# A nanobody against bacterial ribosomal protein uL24

The target, uL24 of the bacterial large ribosomal subunit: MNKIKKGDMVIVISGKDKNKTGTVLSVVGDKVEVEGVQVKKHVKANPNANQPGGILTKNRPIHRSNVMLYDGKKGSRVGIRALKDGQRVRYYKSNDQLVDIKE

The starting binder, a nanobody (VHH): QVQLVESGGGVVQPGRSLRLSCAASGFTFSDSDMGWYRQAPGKQRELVASISYNSSVTNYADSVKGRFTISRDNSKNTMYLQMNSLKPEDTAVYYCATDIPVDGENKQYWGQGTQVTVSS

Structure prediction before any mutation:
């Protein structure tokens, strides 16, 4: 249960996007796509087409080793804790707050 | 090769005390929250108590609060459950458990359990 999940808030810890934060858009294998991170612009060009060319923006997946869950102030390791009713929840080790807040 | 080995169970009279131990190996004990669970015959397994990796947070089931105390010694890779004022309702197999990251996943691991019987 300590995997990075779609919808988690993460911070990039290495590379050109270091310190950027964003929501996980997808997880495939060891790669994650993070909103606003590794944004790659593609020139959609077809010189023989009647449509104008354009710039497409895509979030290029990055390896999950390059991100940490973000507790709202910094990257944090995450633990699993059993509550008194036996429910197991993810929590940030940095501040003991739950990762999955009901809002 | 994660191993959790419970000990300290036995048969005792109501009102007496027992201390359970859970010896852990094969993982970084000081990074993992731990818990004690129990299962009585014909009942679902329930949490008894849990303790955070650094002992700063503990939780207790309402049925044991004030009578049971969870603790850990990270230098000995051991978790404990002090059970005072035992009642026949505490009769169960007691298990220790934890969640360990393996290959980017957390897996839950269980000991084999130790029987606690409060005379009835």

The site is built around target strand residues V78 to L83, with neighboring strands, loops and the N-terminus. It is rich in positive charge: target K3, R77, R81, K84, R88 and K93 lie alongside the nonpolar I80 and A82. Numbering runs sequentially along each chain, with no antibody scheme applied.

The structures, and whether each change helps or harms binding, are computational predictions that no experiment has checked. Every substitution is in the binder, and each variant is compared with the best design so far, initially the starting sequence.

## The CDRs and the basic face

The first variant combines D33M, Y53D and E105D, and is predicted to destabilize the complex strongly. In CDR1, D33 forms a salt bridge with target R81, hydrogen-bonds to target Y91 and rests against target I80. Y53 in CDR2 lies against target K93, and E105 in CDR3 pairs with target K3. The variant cannot be placed reliably, so its contacts are unknown, but removing two charge pairs is a plausible cause.

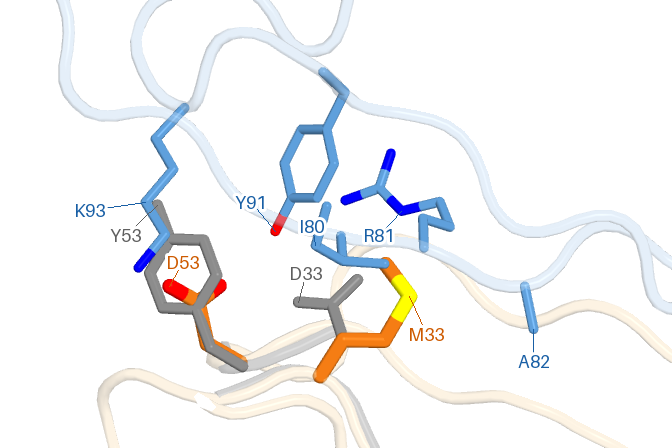
D33M and Y53D overlaid on the earlier pose near target R81, Y91 and K93, with old side chains gray, new ones orange and target residues blue. Throughout, dashed lines are the polar contacts of just the one model drawn; the text goes by what most predictions agree on, which may be fewer bonds.

D33I alone is also predicted to destabilize the complex strongly, leaving no dependable binding geometry. Isoleucine could suit a nonpolar neighbor such as target I80, but it can neither pair with target R81 nor hydrogen-bond to target Y91 through its side chain. Those polar interactions probably matter most here.

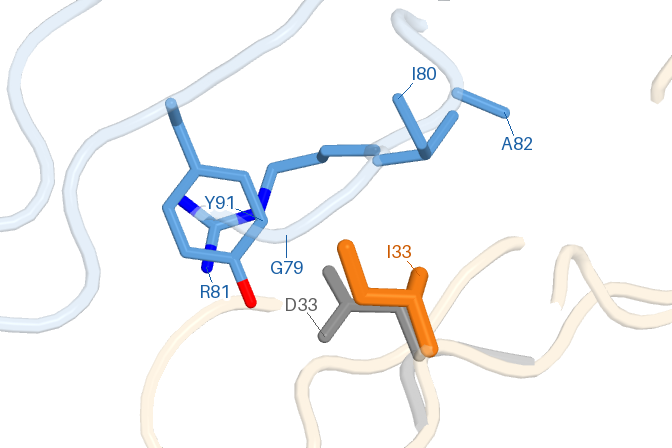
D33I overlaid on the earlier pose, beside target I80, R81 and Y91.

With D31V, Y53D and G104Y, the prediction is a large destabilization. Binder D31 makes a salt bridge to target R77 and a backbone hydrogen bond to target K93, while binder G104 only grazes target K3 and R64. The new arrangement is uncertain, and the lost charge, lost ring and added bulk could each contribute.

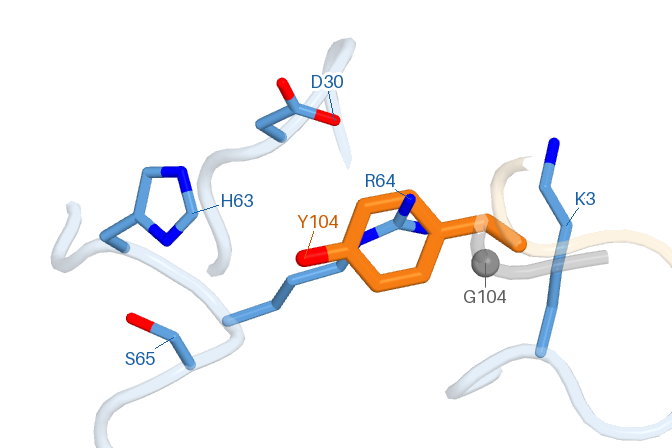
G104Y overlaid on the earlier pose, near target K3, H63 and R64.

Together, D31Q, D103Q and E105Y are predicted to destabilize the complex severely. Three binder carboxylates disappear: two paired with target R77 and K3, and one at the fringe of target R64. No trustworthy pose emerges, but a poorer charge match to this basic surface is a reasonable inference.

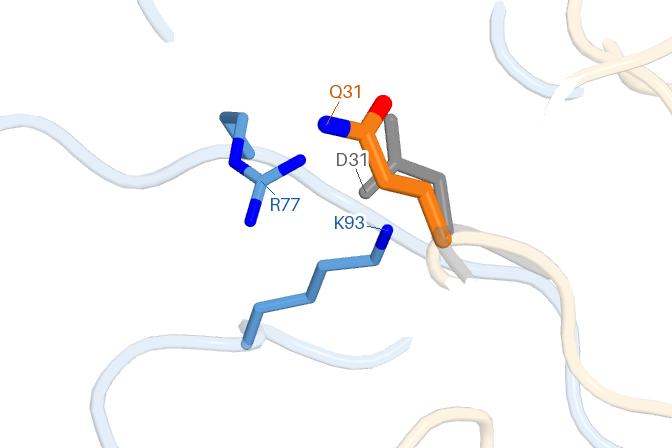
D31Q overlaid on the earlier pose, with target R77 and K93.

Pairing Y53I with D99E is predicted to be strongly destabilizing. Binder D99, in CDR3, touches target I80 and forms a salt bridge with target R88. Glutamate keeps the charge but adds a methylene, which may misplace it. Since the variant's position is unresolved, losing the tyrosine against target K93 is an equally possible explanation.

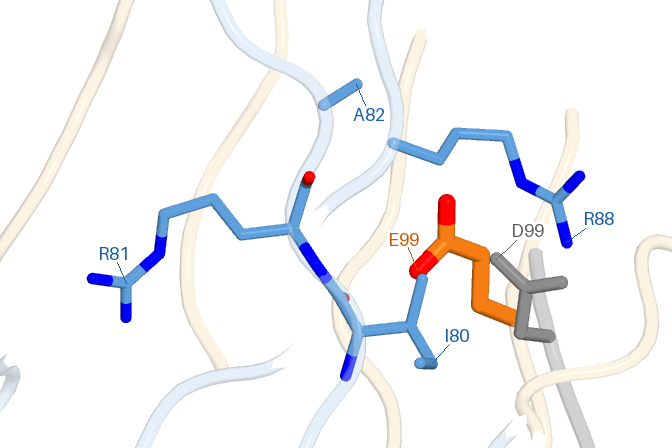
D99E overlaid on the earlier pose, near target I80 and R88.

D99L with Q108S is likewise predicted to destabilize the complex greatly. Both original residues contact target R88. Leucine cannot form a salt bridge and serine has less reach than glutamine, so that arginine may lose both partners, although the model settles on no reliable placement.

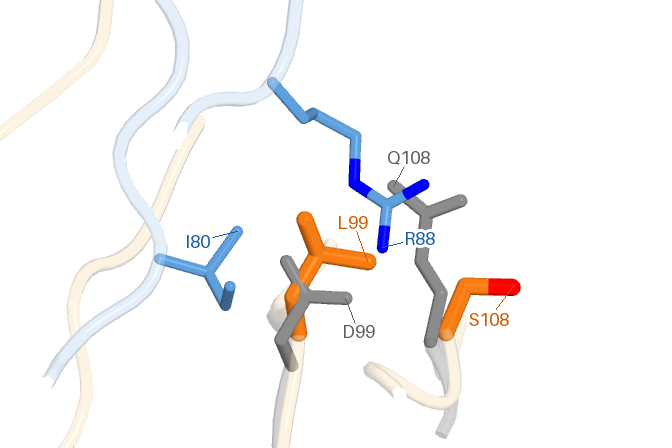
D99L and Q108S overlaid on the earlier pose, with target I80 and R88.

## The strand backbone and the rim

The combination of S50T, S56R and N59D in CDR2 is predicted to leave stability about the same. Binder S50 and N59 both hydrogen-bond to the backbone of target A82. Their replacements lose these bonds but still touch target A82 and K84, respectively. Binder R56 only brushes target K93 and D96, and binder K65 now lies near the like-charged target K84. These contacts do not explain why there is no apparent cost.

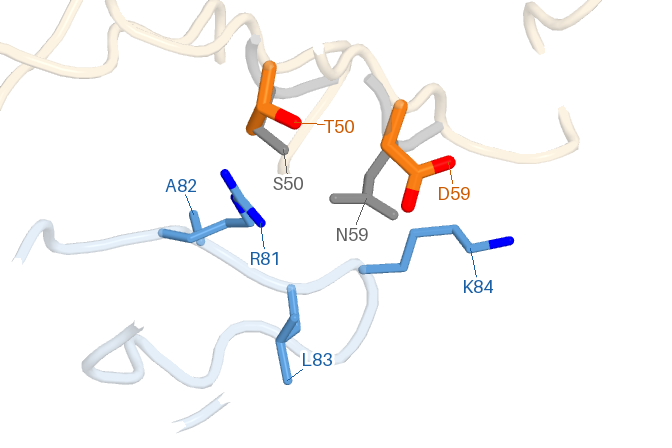
N59D and S50T beside target R81, A82, L83 and K84.

A variant carrying D31W and G104Q is predicted to destabilize the complex strongly. Tryptophan removes the charge facing target R77, and glutamine replaces a flexible glycine in CDR3. Either could be responsible, and the new contacts cannot be assigned.

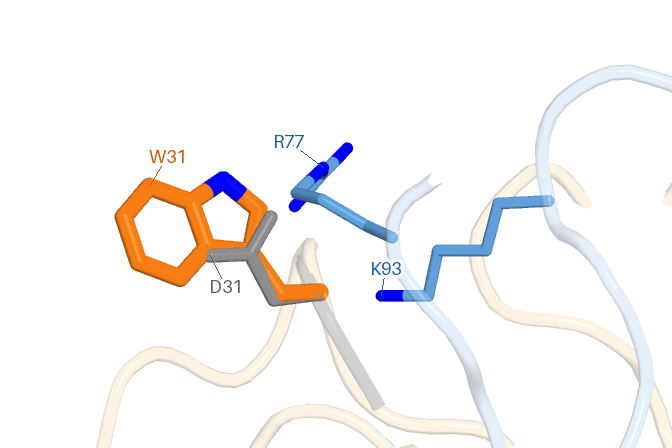
D31W overlaid on the earlier pose, near target R77 and K93.

For D103S, predicted stability is essentially unchanged. The aspartate has only a glancing contact with target R64, and the serine an equally faint one with target D30. An acid without a close partner seems to contribute little, even on a basic target. The starting sequence remains the best design so far.

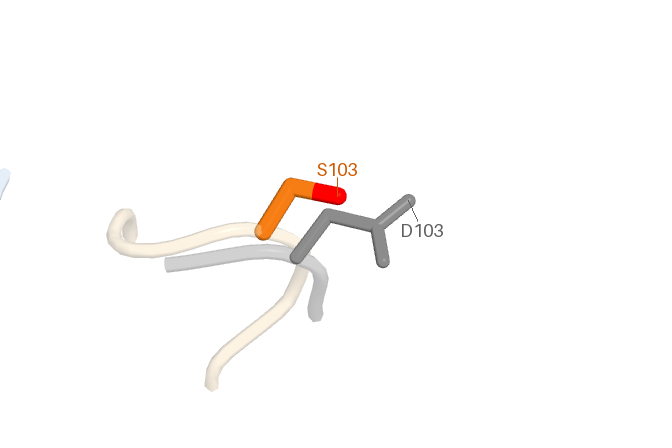
D103S, with no target residue near enough to be drawn.

## The target's N-terminus and the surface around I80

V57W and N106Y together are predicted to stabilize the complex. Binder W57 lies against target R81, as the valine did. In CDR3, N106 touched target N2 and I80, whereas Y106 rests on target K3 and I80, hydrogen-bonds to the backbone of target V78 and makes a main-chain hydrogen bond with target M1. Binder G104 also gains a main-chain bond with target K3. The ring may seat the loop more snugly, though neither substitution is tested alone. Both are carried forward.

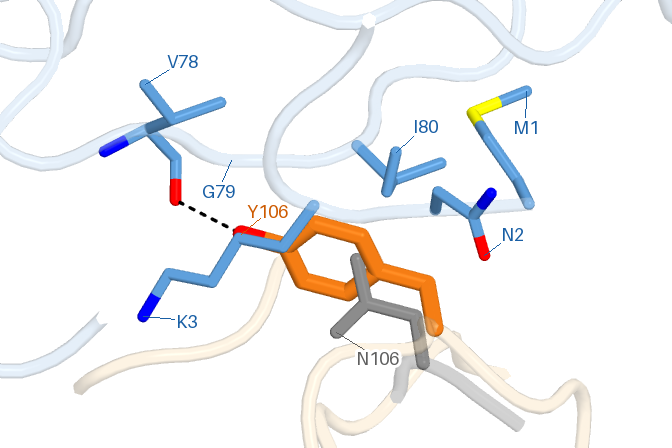
N106Y among target M1, N2, K3, V78, G79 and I80.

Adding D31Y, N59F and Y106W is predicted to destabilize the complex. Binder Y31 keeps the backbone bond to target K93 but loses the salt bridge to target R77, while binder F59 still touches target K84. Binder W106 covers target K3 and V78 to I80 without the hydrogen bonds to M1 and V78. Larger rings apparently fail to repay the lost interactions.

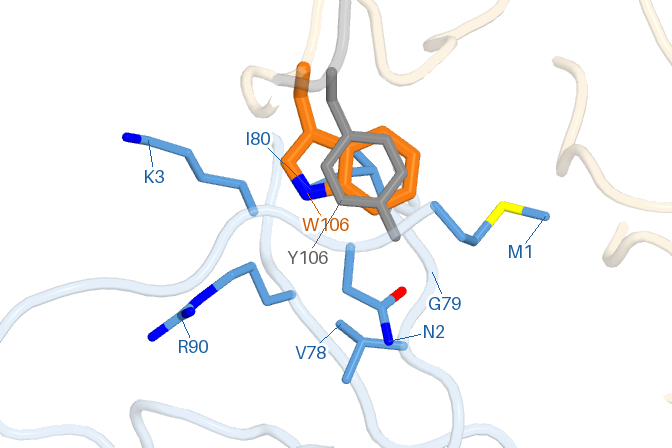
Y106W with target M1, K3, V78, G79 and I80.

On its own, D33Q is predicted to destabilize the complex sharply, and no well-defined pose remains. Glutamine can hydrogen-bond, but it is longer than aspartate and neutral. Taken with D33I, this suggests that target R81 and Y91 favor a short, charged partner and that polarity alone is insufficient.

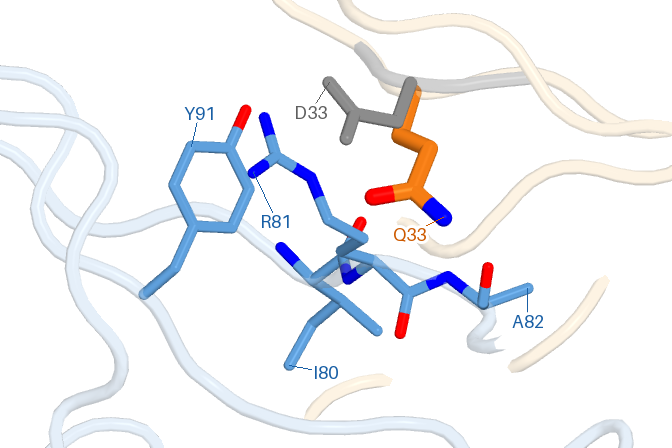
D33Q overlaid on the earlier pose, beside target I80, R81 and Y91.

The single substitution P101E is predicted to stabilize the complex. This CDR3 proline has no persistent contact with the target, whereas glutamate lies along target K3 and forms salt bridges with target K3 and R64. Unlike binder D103, this acid reaches its partners, which probably explains the gain. E101 joins the best design so far.

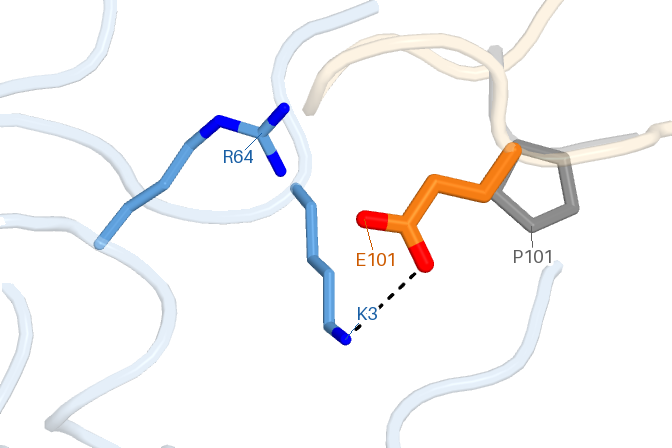
P101E with target K3 and R64.

Next, S56R, W57V and Y106F are jointly predicted to stabilize the complex. Binder R56 turns a hydrogen bond with target D96 into a salt bridge, which it did not form in the earlier variant containing S56R. Binder V57 keeps contact with target R81 but gives up the tryptophan's reach to target Y91 and D96. Binder F106 loses the hydrogen bond to target V78, keeps the main-chain bond to target M1 and adds target G79 to its contacts. The tyrosine hydroxyl and the tryptophan thus seem dispensable in this combination. All three substitutions are kept.

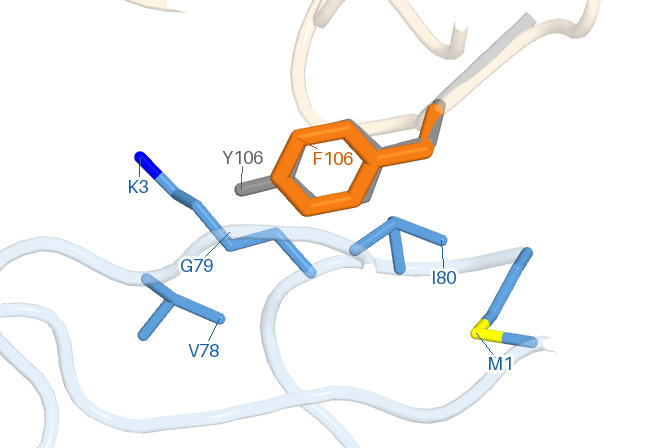
Y106F among target M1, K3, V78, G79 and I80.

## Side chains along the central strand and flanking loops

The set D31Q, N59M and D103W is predicted to destabilize the complex. Binder Q31 reduces the salt bridge with target R77 to a hydrogen bond. Binder M59 still lies against target L83 and K84 but loses the bond to the backbone of target A82, and binder W103 stays peripheral. Weaker polar pairing may contribute, although N59D gave up the same backbone bond in a variant with no net change.

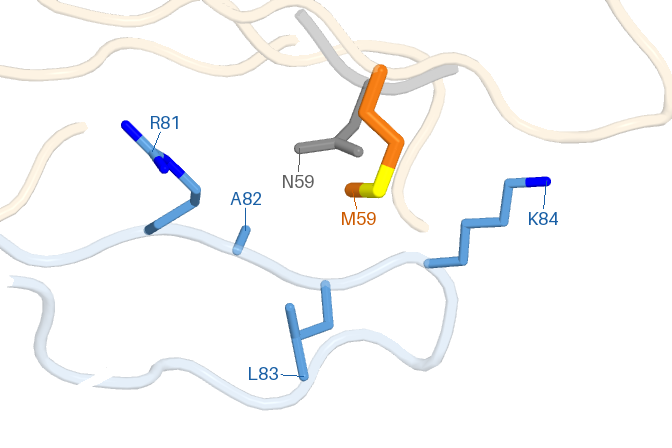
N59M beside target R81, A82, L83 and K84.

Combining D33M with F106M is predicted to be severely destabilizing. It removes both the carboxylate paired with target R81 and the ring over target V78 to I80, and the binder can no longer be positioned with confidence. The single substitutions at binder position 33 suggest that losing the aspartate could be enough.

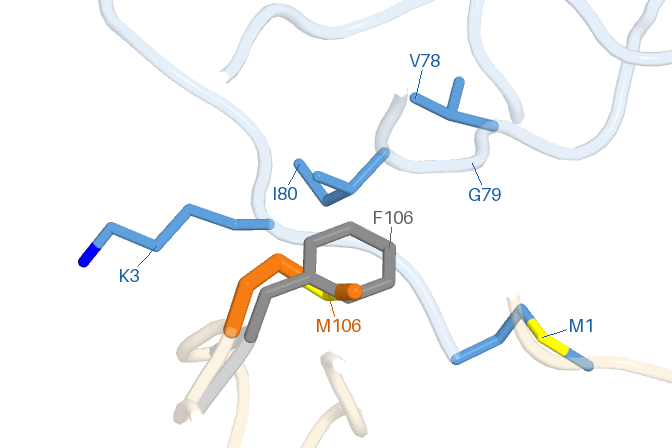
F106M with target M1, K3, V78, G79 and I80.

Y53W, D103E and F106M are predicted to destabilize the complex. Binder W53 still meets target K93, and binder E103 gains a backbone hydrogen bond to target R64. Binder M106, however, loses target V78 and G79, and elsewhere the salt bridge from binder D33 to target R81 disappears. A flexible methionine may fill this patch less well than a flat ring, though its effect is not isolated.

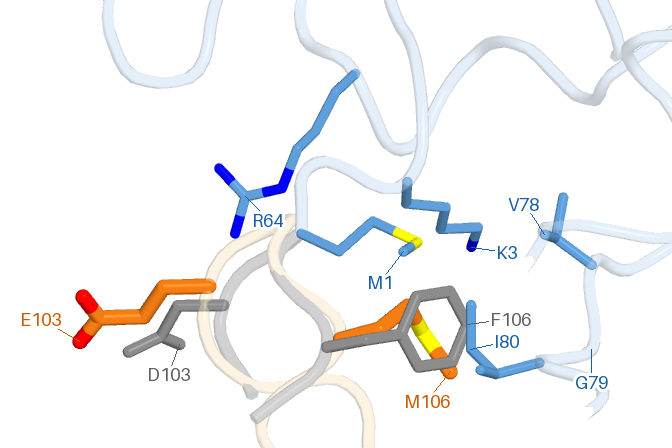
F106M and D103E near target M1, K3, R64, V78 and I80.

For D33L with E101Q, a large destabilization is predicted. Binder L33 touches target I80, R81, A82 and R88 but makes none of the aspartate's polar bonds, and binder Q101 lies along target K3 without a salt bridge. The binder shifts, and its framework residue L47 loses target A82 and K84. Nonpolar contact appears to be a poor replacement for these charge pairs.

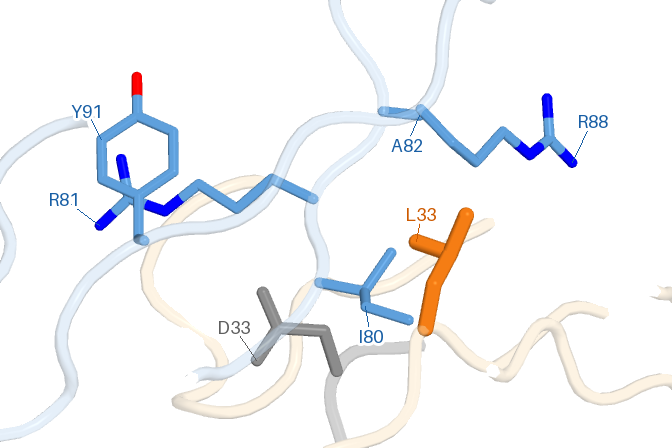
D33L among target I80, R81, A82, R88 and Y91.

D31E is predicted to have little effect on stability. Glutamate retains the backbone hydrogen bond to target K93 but loses the salt bridge to target R77. That particular bridge therefore seems dispensable, at least while a negative charge remains nearby. The substitution is not kept.

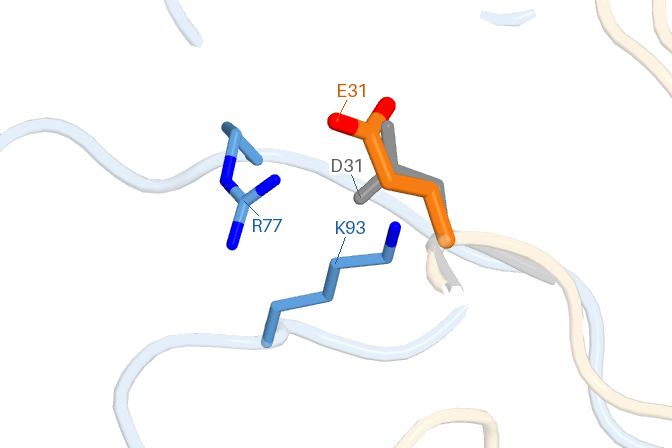
D31E with target R77 and K93.

## The whole interface

The best design overall carries S56R, P101E and N106F, and is predicted to form a far more stable complex than the start, with a confidently modelled interface.

Its sequence: QVQLVESGGGVVQPGRSLRLSCAASGFTFSDSDMGWYRQAPGKQRELVASISYNSRVTNYADSVKGRFTISRDNSKNTMYLQMNSLKPEDTAVYYCATDIEVDGEFKQYWGQGTQVTVSS

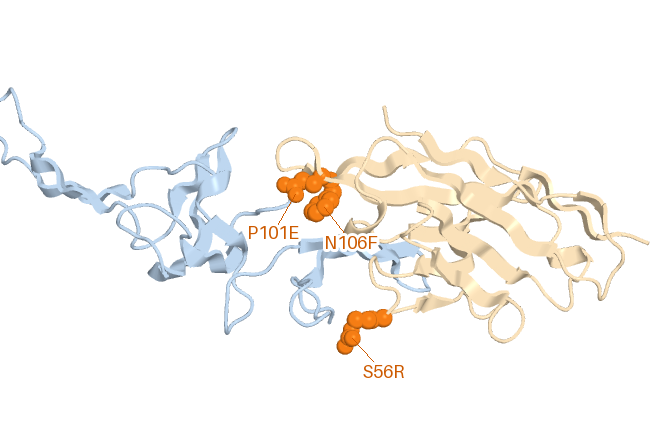
The final complex, with the target pale blue, the binder pale orange and side chains that differ from the start as orange spheres.

The predictions favor acids placed directly against the target's basic residues. The clearest case is binder D33, facing target R81 and Y91. Binder E101 also helps, and its salt bridge to target K3 persists in the final model, though the one to R64 does not. Binder D99 opposite target R88 and an acid at binder position 31 look worth keeping, on the weaker evidence of combined substitutions. The peripheral binder position 103 can do without its charge.

Also on the evidence of combinations, the predictions favor phenylalanine or tyrosine at binder position 106, between target K3 and V78 to I80. In CDR2, the favored design places arginine at 56 against target D96 and retains S50 and N59 along the backbone of target A82. The changes to avoid are neutral or hydrophobic replacements for binder D33, removal of several paired acids at once and, more tentatively, loss of the ring at binder position 53 or methionine or tryptophan at 106.